# Antibody Fv mutations against a non-heme iron oxygenase ferredoxin subunit

Target, a non-heme iron oxygenase ferredoxin subunit from Actinomycetes: MSLLPAAQLADLVEGEPHAVTVGDTDVVLVKIENEIHCIRDLCSHGQVPLSEGDVDLDDCTIECYLHGSAFDLRTGVPTCLPATEPVSIYPTKVEGETVLVELPEQGDNA

Starting Fv, numbered sequentially along each chain: VH: EVQLQQSGPELEKPGASVKISCKASGYKFTSRIINWVKQSNGKSLEWIGNIFTRSGGTSYNQKFKGRATLTVDKSSSTAYMQLKSLTSEDSAVYYCARIRRRRLLLLYWGQGTTLTVSS VL: DIQMTQSPASLSASVGETVTITCRASKNIEDYLAWYQQKQGKSPQLLVYNANELLEGVPSRFSGSGSGTQFSLKINSLQPEDFGSYYCQHTEDAILTFGGGTKLEIK

Modelled complex:
Amino acid sequence: MSLLPAAQLADLVEGEPHAVTVGDTDVVLVKIENEIHCIRDLCSHGQVPLSEGDVDLDDCTIECYLHGSAFDLRTGVPTCLPATEPVSIYPTKVEGETVLVELPEQGDNA
Amino acid sequence: EVQLQQSGPELEKPGASVKISCKASGYKFTSRIINWVKQSNGKSLEWIGNIFTRSGGTSYNQKFKGRATLTVDKSSSTAYMQLKSLTSEDSAVYYCARIRRRRLLLLYWGQGTTLTVSS
Amino acid sequence: DIQMTQSPASLSASVGETVTITCRASKNIEDYLAWYQQKQGKSPQLLVYNANELLEGVPSRFSGSGSGTQFSLKINSLQPEDFGSYYCQHTEDAILTFGGGTKLEIK
């Protein structure tokens, strides 16, 4: 597990997806209140970027633009069909003005 | 009311470039994908590409890749399609279209921009 | 890319007749299919989505059917305002393709 810089805190706007590539992983950051959620930027059903979809602040979900699958930003679990497979989530940390994301190291088990 | 207002007709010579604008109103501009569609001779529809208005990310029909460039200006809620190295086969009506919400359903269309390329 | 084959390319019919337009996809697209109507001199207008769901305000004489690779748009009891061009389009993936269109003309 590696803690990598992903974004500046000032660049995150409440409820707006922020796409970034961290290491070799495409992720989307979503700031909701005082929490920063990080989910892999790939819908498990449509295989398109989740960062181009809609965030629901009340449900804490992100909805894919292609077929309307939605995922809980806290768990990565789909909340709306047609997706049935979860999407990876990653812990975040704020150090100073920098948002860091904890990603698996390049290793034997991906 | 959602509206897409395109720039006016264009007359160009072969080898030139053109940039067509599409000004959006009646919704949050960064919330929906804008697609561009070519219609040749009042019949065949060809998807040129789309642009994600929040990120500026683009996807293109392979046929237009390298010649078409899609951009947005968030401050003016305007999408642009630039087409370079024009030939007479580029003479067509060009539409911008916004998706409904999901499934890439093209619900709102601009009025079209006629491009004529002749020597 | 998913290829959409639409037929016929043109069709002549009289008011009151029933016509059917077909669209075939090069791969299974489930029910991810839309139909558009374009009247002369106008922009295309969404008519049917999800293969068989009519957009609000579309007359019930229109019906869409099919799934997988074979789809149809049927227009019962043609009215003068139904003449124009019709296009299918898949919504299966992020690369959009249209059928070649069907021009429906008054006989």
């Amino acid at each position: 597990m590696s803690l990598l810089p992903a974004a500046q805190l000032a660049d995150l706007v409440e409820g707006e997806p922020h796409a970034v590539t961290v290491g070799d992983t495409d992720v989307v950051l979503v700031k909701i209140e005082n929490e920063i959620h990080c989910i892999r930027d790939l819908c498990s059903h449509g295989q398109v970027p989740l960062s181009e979809g809609d965030v629901d602040l009340d449900d804490c979900t992100i909805e894919c633009y292609l077929h309307g699958s939605a995922f809980d930003l806290r768990t990565g679990v789909p909340t709306c069909l047609p997706a049935t497979e979860p999407v990876s989530i990653y812990p975040t940390k704020v150090e100073g003005e920098t948002v860091l994301v904890e990603l698996p190291e390049q290793g034997d088990n991906a | 009311e959602v509206q897409l207002q395109q720039s006016g007709p264009e007359l160009e010579k072969p080898g030139a470039s053109v940039k067509i604008s599409c000004k959006a109103s009646g919704y949050k501009f960064t919330s929906r994908i804008i697609n561009w569609v070519k219609q040749s001779n009042g019949k065949s529809l060809e998807w040129i590409g789309n642009i994600f208005t929040r990120s500026g990310g683009t996807s293109y029909n392979q046929k237009f890749k390298g010649r078409a460039t899609l951009t947005v200006d968030k401050s003016s809620s305007t999408a642009y399609m630039q087409l370079k190295s024009l030939t007479s086969e580029d003479s067509a009506v060009y539409y911008c279209a916004r998706i409904r919400r999901r499934r890439l359903l093209l619900l709102y269309w601009g009025q079209g921009t006629t491009l004529t390329v002749s020597s | 890319d998913i290829q959409m084959t639409q037929s016929p390319a043109s069709l002549s019919a009289s008011v009151g007749e029933t016509v059917t337009i077909t669209c075939r996809a090069s791969k299974n697209i489930e029910d991810y299919l839309a139909w558009y109507q374009q009247k002369q001199g106008k922009s295309p207008q969404l008519l049917v989505y999800n293969a068989n769901e009519l957009l609000e305000g579309v007359p019930s004489r229109f019906s869409g059917s099919g799934s997988g690779t074979q789809f149809s748009l049927k227009i019962n009891s043609l009215q003068p305002e139904d003449f124009g061009s019709y296009y299918c389009q898949h919504t299966e993936d992020a690369i959009l393709t249209f059928g070649g269109g069907t021009k429906l003309e008054i006989k």

All structures and outcomes here are computed predictions, not laboratory measurements.

## Mutant 1: VH p.Phe52Pro and p.Arg54Tyr

In CDR-H2 of the starting design, VH Phe52 rests against target Glu52 and Tyr65. VH Arg54 touches target Pro17 and hydrogen-bonds to the backbone of Ser51, Glu52 and Gly53.

Replacing both is predicted to impair binding severely, and no reliable pose emerges. Proline may distort the loop, while tyrosine probably cannot reproduce arginine's spread of hydrogen bonds.

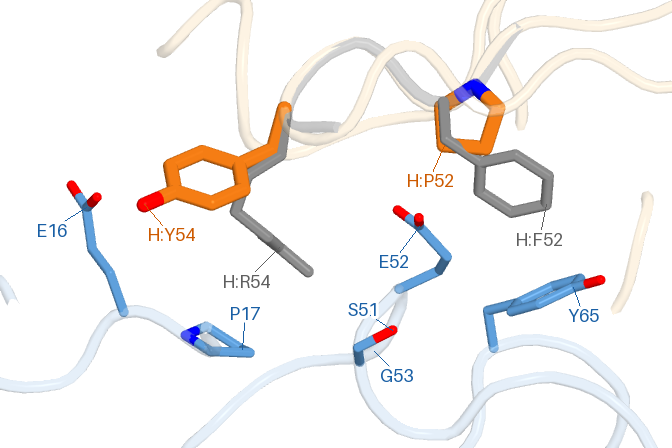
VH p.Phe52Pro and p.Arg54Tyr overlaid on the starting pose near target Pro17, Glu52 and Tyr65, with old side chains gray, new ones orange and target residues blue. The close-ups each come from a single predicted structure, whose polar contacts are dashed; only those that persist from model to model count as bonds in the text.

## Mutant 2: VH p.Arg101Gly, p.Leu104Phe; VL p.Asp93Val

In CDR-H3, VH Arg101 forms salt bridges with target Asp54 and Glu63, and VH Leu104 contacts target Tyr65 and Leu66. VL Asp93 only grazes Leu66.

This mutant is predicted to impair binding greatly. Its placement is uncertain, but removing a positive charge opposite acidic residues is a plausible cause.

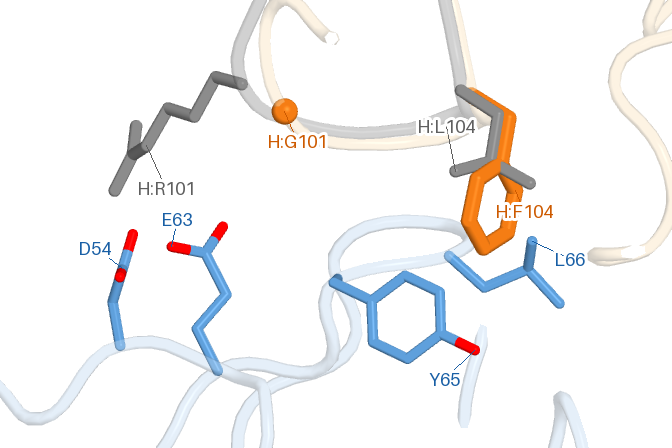
VH p.Arg101Gly and p.Leu104Phe overlaid on the starting pose beside target Asp54, Glu63, Tyr65 and Leu66.

## Mutant 3: VH p.Phe52Tyr, p.Leu104Gly; VL p.Thr91Tyr

VH Phe52 and Leu104 both lean on target Tyr65, while VL Thr91 in CDR-L3 brushes target Leu66 and His67.

Predicted binding is essentially unchanged, so the starting design remains the current lead. VH Tyr52 adds contact with target Pro49, VH Gly104 bonds backbone to backbone with Tyr65 and Leu66, and VL Tyr91 engages His67. These gains may offset the missing leucine and hydrogen bonds lost elsewhere.

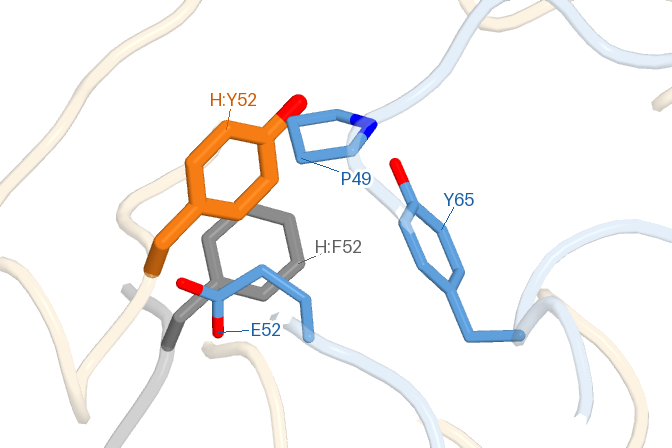
VH p.Phe52Tyr with target Pro49, Glu52 and Tyr65.

## Mutant 4: VH p.Lys28Thr, p.Ile34Met; VL p.Glu92Asp

VH Lys28 in CDR-H1 pairs with target Glu16, VH Ile34 has no lasting contact, and VL Glu92 hydrogen-bonds through its backbone to target His67.

The mutations leave predicted binding about level and are not kept. The Glu16 salt bridge disappears, suggesting it is dispensable. VL Asp92 retains the His67 bond, as expected for a main-chain interaction.

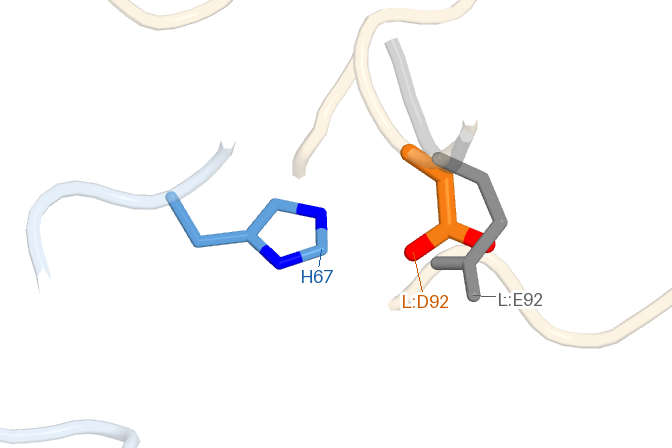
VL p.Glu92Asp beside target His67.

## Mutant 5: VH p.Arg54Lys and p.Ser55Asn

VH Arg54 bonds to the target backbone from Ser51 to Gly53, and VH Ser55 hydrogen-bonds to target Glu52.

The pair is predicted to impair binding, and the pose becomes uncertain. Lysine keeps the charge but lacks arginine's broad guanidinium group, so charge alone may not suffice. Asparagine could also fit less well than serine.

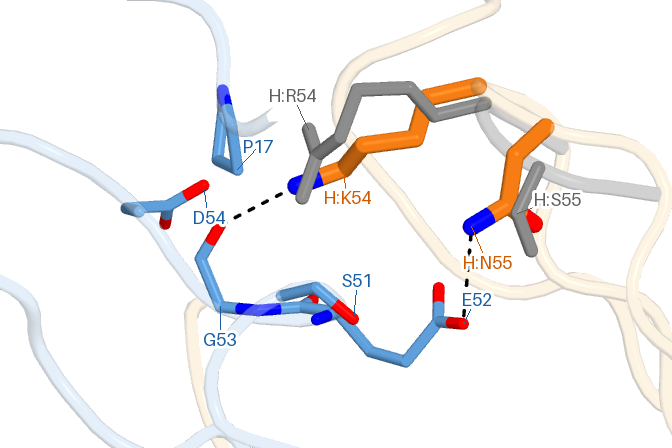
VH p.Arg54Lys and p.Ser55Asn near target Pro17 and Ser51 through Asp54.

## Mutant 6: VH p.Lys28Ile, p.Ser55Tyr; VL p.Tyr32Gly

The original residues contact target Glu16 (VH Lys28), Glu52 (VH Ser55) and His67 (VL Tyr32, in CDR-L1).

Together, the mutations are predicted to impair binding sharply, with no dependable pose. Since mutant 4 tolerates losing VH Lys28, crowding at VH 55 or removal of the ring against His67 seems likelier to blame.

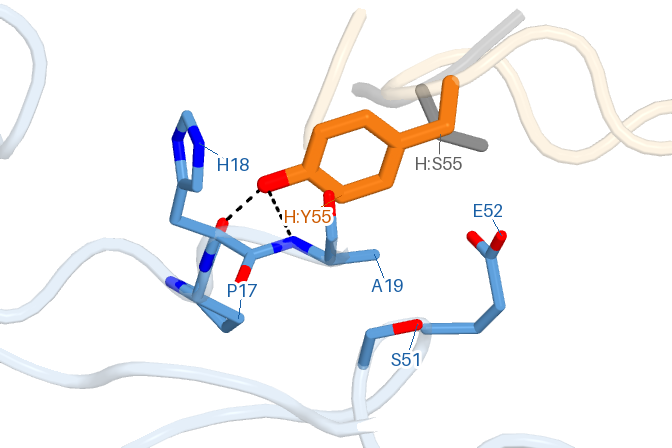
VH p.Ser55Tyr near target Pro17, His18, Ala19, Ser51 and Glu52.

## Mutant 7: VH p.Arg54Ile and p.Arg101Glu

VH Arg54 donates hydrogen bonds to the target backbone, while VH Arg101 pairs with target Asp54 and Glu63.

The combination is predicted to impair binding heavily. The model cannot place it convincingly, but isoleucine offers no side-chain donors, and glutamate would likely repel the acidic patch.

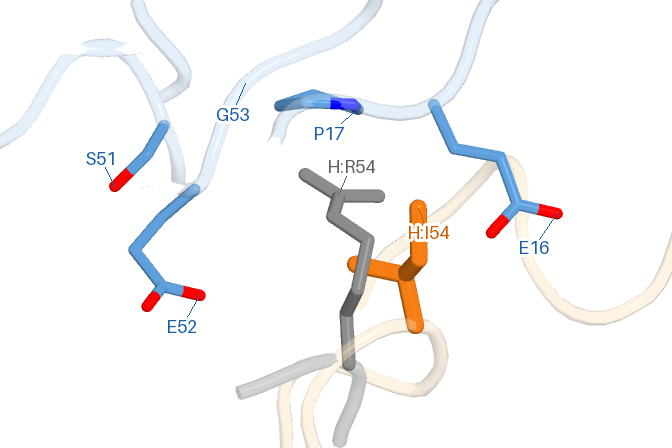
VH p.Arg54Ile near target Glu16, Pro17 and Ser51 through Gly53.

## Mutant 8: VL p.Tyr32Phe and p.Ala94Gly

VL Tyr32 lies against target His67, and VL Ala94 skims target Tyr65 and Leu66.

These small changes are predicted to impair binding and leave the pose unresolved. The contacts offer no clear explanation. Phenylalanine preserves the ring, so extra CDR-L3 flexibility from glycine is one possibility.

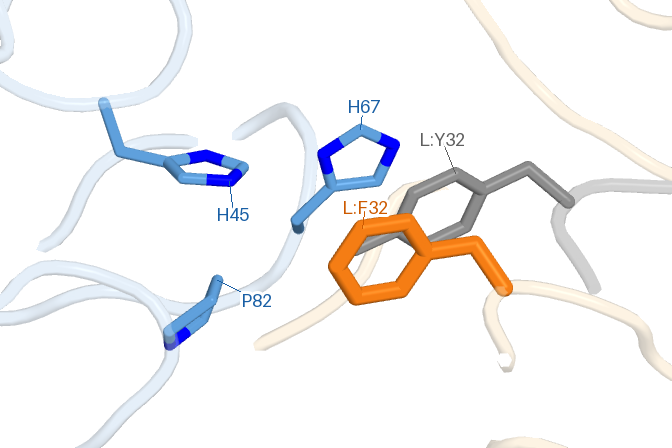
VL p.Tyr32Phe with target His45, His67 and Pro82.

## Mutant 9: VH p.Ser31His, p.Arg54Leu; VL p.Asp93Val

VH Ser31 and VL Asp93 lightly touch target Asp54 and Leu66, respectively. VH Arg54 sits against target Pro17 and the Ser51–Gly53 backbone.

This set is predicted to impair binding, and it yields no trustworthy pose. Losing VH Arg54 is the recurring suspect, although it never changes alone.

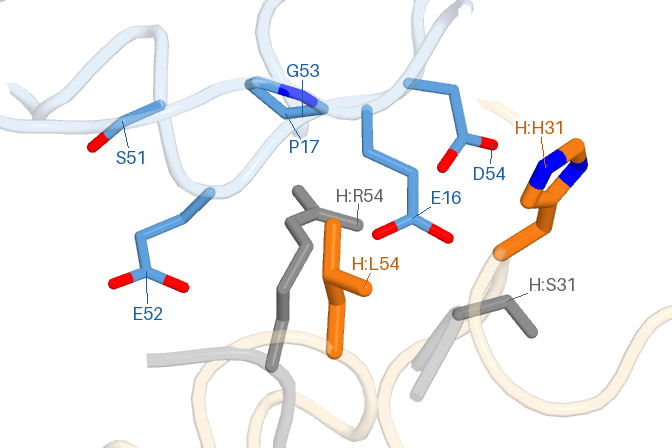
VH p.Arg54Leu and p.Ser31His near target Glu16, Pro17 and Ser51 through Asp54.

## Mutant 10: VH p.Gly57Arg; VL p.Asp31Thr

Neither VH Gly57 in CDR-H2 nor VL Asp31 in CDR-L1 makes a sustained contact with the target.

The pair is predicted to improve binding greatly and becomes the current lead. VH Arg57 forms a salt bridge with target Glu52, in a helical segment. VH Arg101 gains a bridge to target Asp56, while VH Arg102 loses its bridge to Glu63 but gains a backbone bond with Gly68. The new arginine is the likeliest contributor, although VL Thr31, still out of contact, may help by removing negative charge.

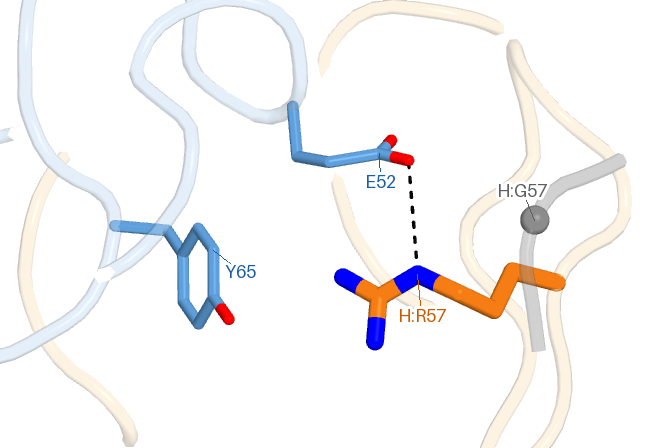
VH p.Gly57Arg with target Glu52 and Tyr65.

## Mutant 11: VH p.Arg32Gln and p.Leu104Tyr

In the current lead, VH Arg32 pairs with target Asp54 and VH Leu104 touches target Leu66.

Predicted binding hardly moves, and the lead stays. VH Gln32 loses contact, while VH Tyr104 covers both Tyr65 and Leu66. VH Arg101 trades its bridges to target Asp56 and Glu63 for a bond to the Glu52 backbone. Better packing and new hydrogen bonds may balance the lost charge pairs.

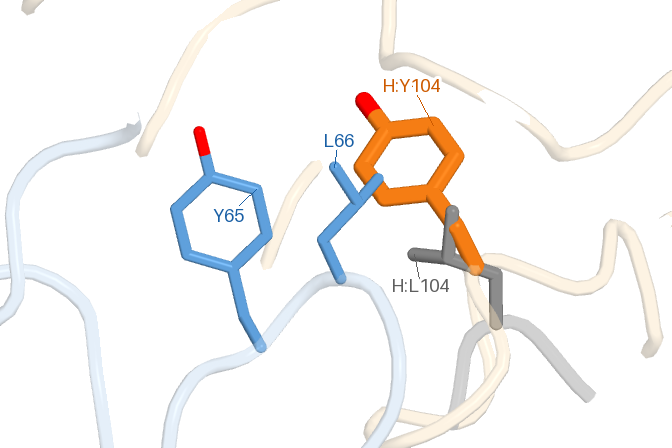
VH p.Leu104Tyr against target Tyr65 and Leu66.

## Mutant 12: VH p.Leu104Ile; VL p.Tyr32Phe, p.Asn52Asp

VH Leu104 contacts target Leu66, VL Tyr32 contacts target His67, and VL Asn52 in CDR-L2 has no steady partner.

This combination is predicted to improve binding, and all its mutations enter the current lead. VH Ile104 nestles against Tyr65 and Leu66 and forms a backbone bond with Leu66. VL Phe32 stays on His67, VL Asp52 remains out of contact, and VH Arg102 regains its bridge to target Glu63.

Isoleucine's branched shape may seat CDR-H3 better, though its effect is not isolated. The result also suggests that the VL Tyr32 hydroxyl is unnecessary.

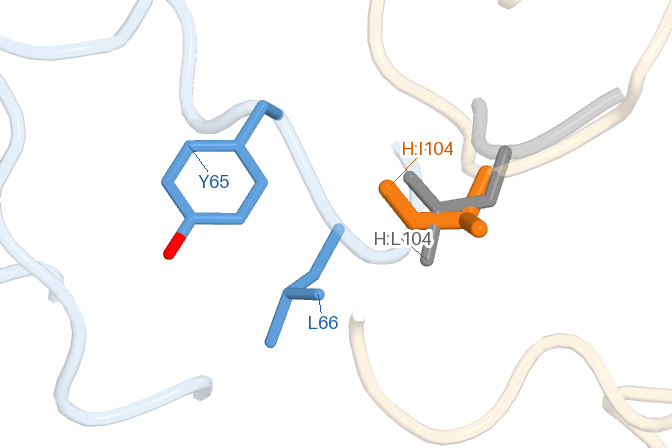
VH p.Leu104Ile against target Tyr65 and Leu66.

## Mutant 13: VH p.Ser31Ala, p.Arg101Gln and p.Arg102Leu

VH Ser31 now rests on target Asp54. VH Arg101 bridges to target Asp56 and Glu63, while VH Arg102 pairs with Glu63 and bonds to the backbone of His67 and Gly68.

The mutant is predicted to impair binding substantially. VH Ala31 and Gln101 only skim Asp54, and VH Leu102 keeps just a main-chain bond with Gly68. Neutral side chains apparently serve this acidic strand surface poorly.

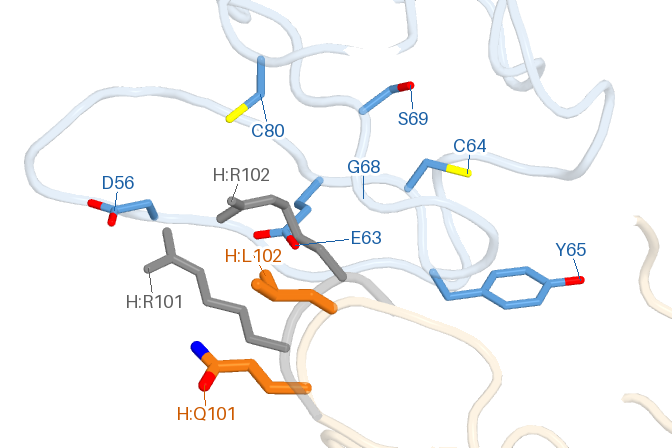
VH p.Arg101Gln and p.Arg102Leu near target Asp56, Glu63, Tyr65 and Gly68.

## Mutant 14: VH p.Arg103Gly; VL p.Thr91Ala

VH Arg103 touches target Gly68 and bonds backbone to backbone with Tyr65. VL Thr91 grazes target Leu66 and His67.

Shortening both is predicted to impair binding markedly. VH Gly103 keeps the Tyr65 bond and VL Ala91 gains a backbone bond to His67, so local contacts explain little. VH Arg101 shifts from target Asp56 to Asp54, hinting that the combination repositions CDR-H3.

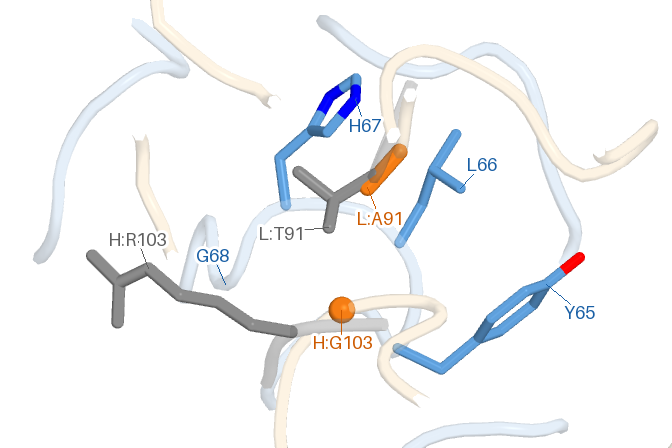
VH p.Arg103Gly and VL p.Thr91Ala beside target Tyr65 through Gly68.

## Mutant 15: VH p.Ile99Tyr, p.Arg101His and p.Arg102Gln

VH Ile99 just reaches target Tyr65, while VH Arg101 and Arg102 share target Glu63.

These mutations are predicted to impair binding by a wide margin. VH Tyr99 contacts Tyr65, VH His101 hydrogen-bonds to target Asp54, and VH Gln102 touches Glu63. The salt bridges at 101 and 102 are gone, and the new contacts seem unable to compensate.

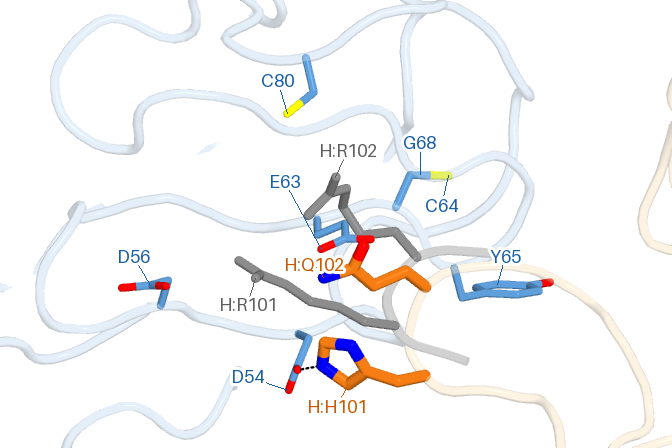
VH p.Arg101His and p.Arg102Gln near target Asp54, Asp56, Glu63 and Gly68.

## Mutant 16: VH p.Ser31Phe, p.Ile99Val and p.Arg101Tyr

VH Ser31 contacts target Asp54, VH Ile99 brushes target Tyr65, and VH Arg101 pairs with target Asp56 and Glu63.

The set is predicted to impair binding strongly, and no credible pose remains. Bulky, uncharged rings are probably a poor match for this cluster of carboxylates.

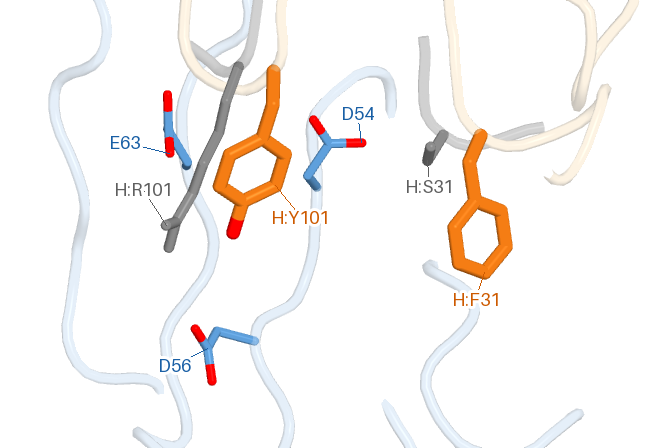
VH p.Arg101Tyr and p.Ser31Phe near target Asp54, Asp56 and Glu63.

## Mutant 17: VH p.Arg102Leu; VL p.Phe32Gln, p.Thr91Trp

VH Arg102 engages target Glu63, His67 and Gly68. VL Phe32 lies on His67, which VL Thr91 touches lightly.

Changing them together is predicted to impair binding severely, leaving the placement uncertain. Loss of the arginine, loss of the phenyl ring and crowding by tryptophan could each contribute.

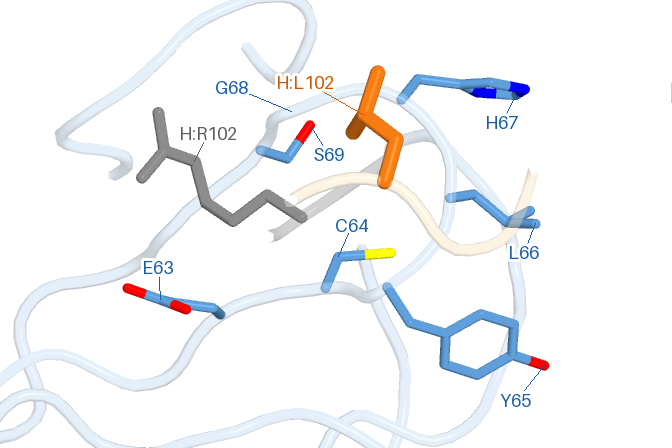
VH p.Arg102Leu overlaid on the current lead's pose beside target Glu63 through Ser69.

## Mutant 18: VH p.Arg103Gly, p.Leu105Gln and p.Leu107Ala

VH Arg103 contacts target Tyr65 and Gly68. VH Leu105 and Leu107, further along CDR-H3, have no persistent target contacts.

The mutant is predicted to improve binding and becomes the current lead. VH Gly103 preserves the backbone bond to Tyr65, while VH Gln105 and Ala107 stay out of contact. Backbone bonds from VH Arg102 to target His67 and from VH Ile104 to Leu66 disappear, so contacts do not explain the gain.

Because p.Arg103Gly also appears in mutant 14, its effect may depend on loop context, or VL p.Thr91Ala may account for that earlier loss.

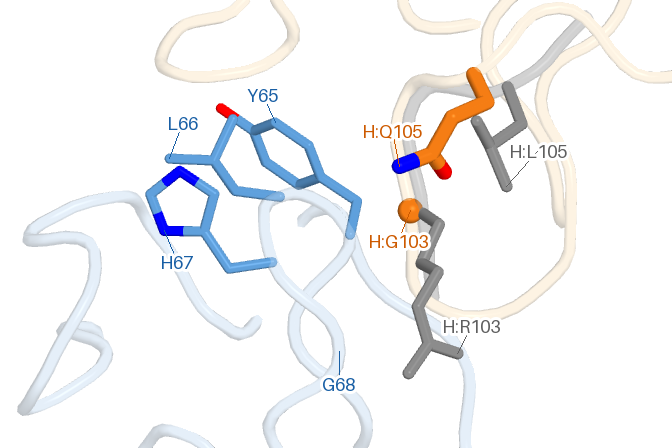
VH p.Arg103Gly and p.Leu105Gln near target Tyr65 through Gly68.

## Final design

Mutant 18 is the best overall, with a confidently modelled interface, and is predicted to improve binding greatly over the start. It carries VH p.Gly57Arg, p.Arg103Gly, p.Leu104Ile, p.Leu105Gln and p.Leu107Ala, plus VL p.Asp31Thr, p.Tyr32Phe and p.Asn52Asp.

Final sequence: VH: EVQLQQSGPELEKPGASVKISCKASGYKFTSRIINWVKQSNGKSLEWIGNIFTRSGRTSYNQKFKGRATLTVDKSSSTAYMQLKSLTSEDSAVYYCARIRRRGIQLAYWGQGTTLTVSS VL: DIQMTQSPASLSASVGETVTITCRASKNIETFLAWYQQKQGKSPQLLVYNADELLEGVPSRFSGSGSGTQFSLKINSLQPEDFGSYYCQHTEDAILTFGGGTKLEIK

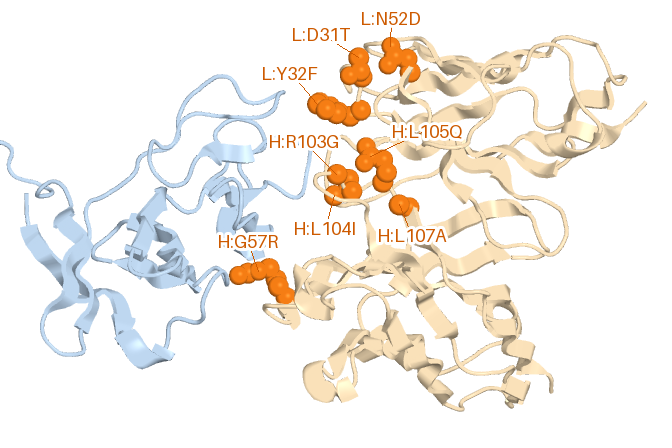
The final complex, with the target pale blue, the binder pale orange and side chains that differ from the start as orange spheres.

## What this target wants from a binder

The predictions favor arginines facing the target's acidic surface: VH 57 at Glu52, VH 54 at Asp54 and the Ser51–Gly53 backbone, VH 101 at Asp56 and Glu63, and VH 102 at Glu63 and Gly68. Every mutant replacing VH Arg54, Arg101 or Arg102 is predicted to impair binding, though always alongside other mutations. VH Lys28 and Arg32 appear more expendable.

Along the target's Tyr65–His67 loop, the models favor hydrophobic packing: an aromatic ring at VH 52, isoleucine at VH 33 and 104, and a ring at VL 32 against His67. VH 103 and VL 92 bond through their backbones, so their side chains can vary in a suitable context. Serine suits VH 55, beside target Glu52.

The predictions argue against neutral or acidic replacements for the central arginines, lysine at VH 54, larger residues at VH 31 or 55, and removal of the ring at VL 32.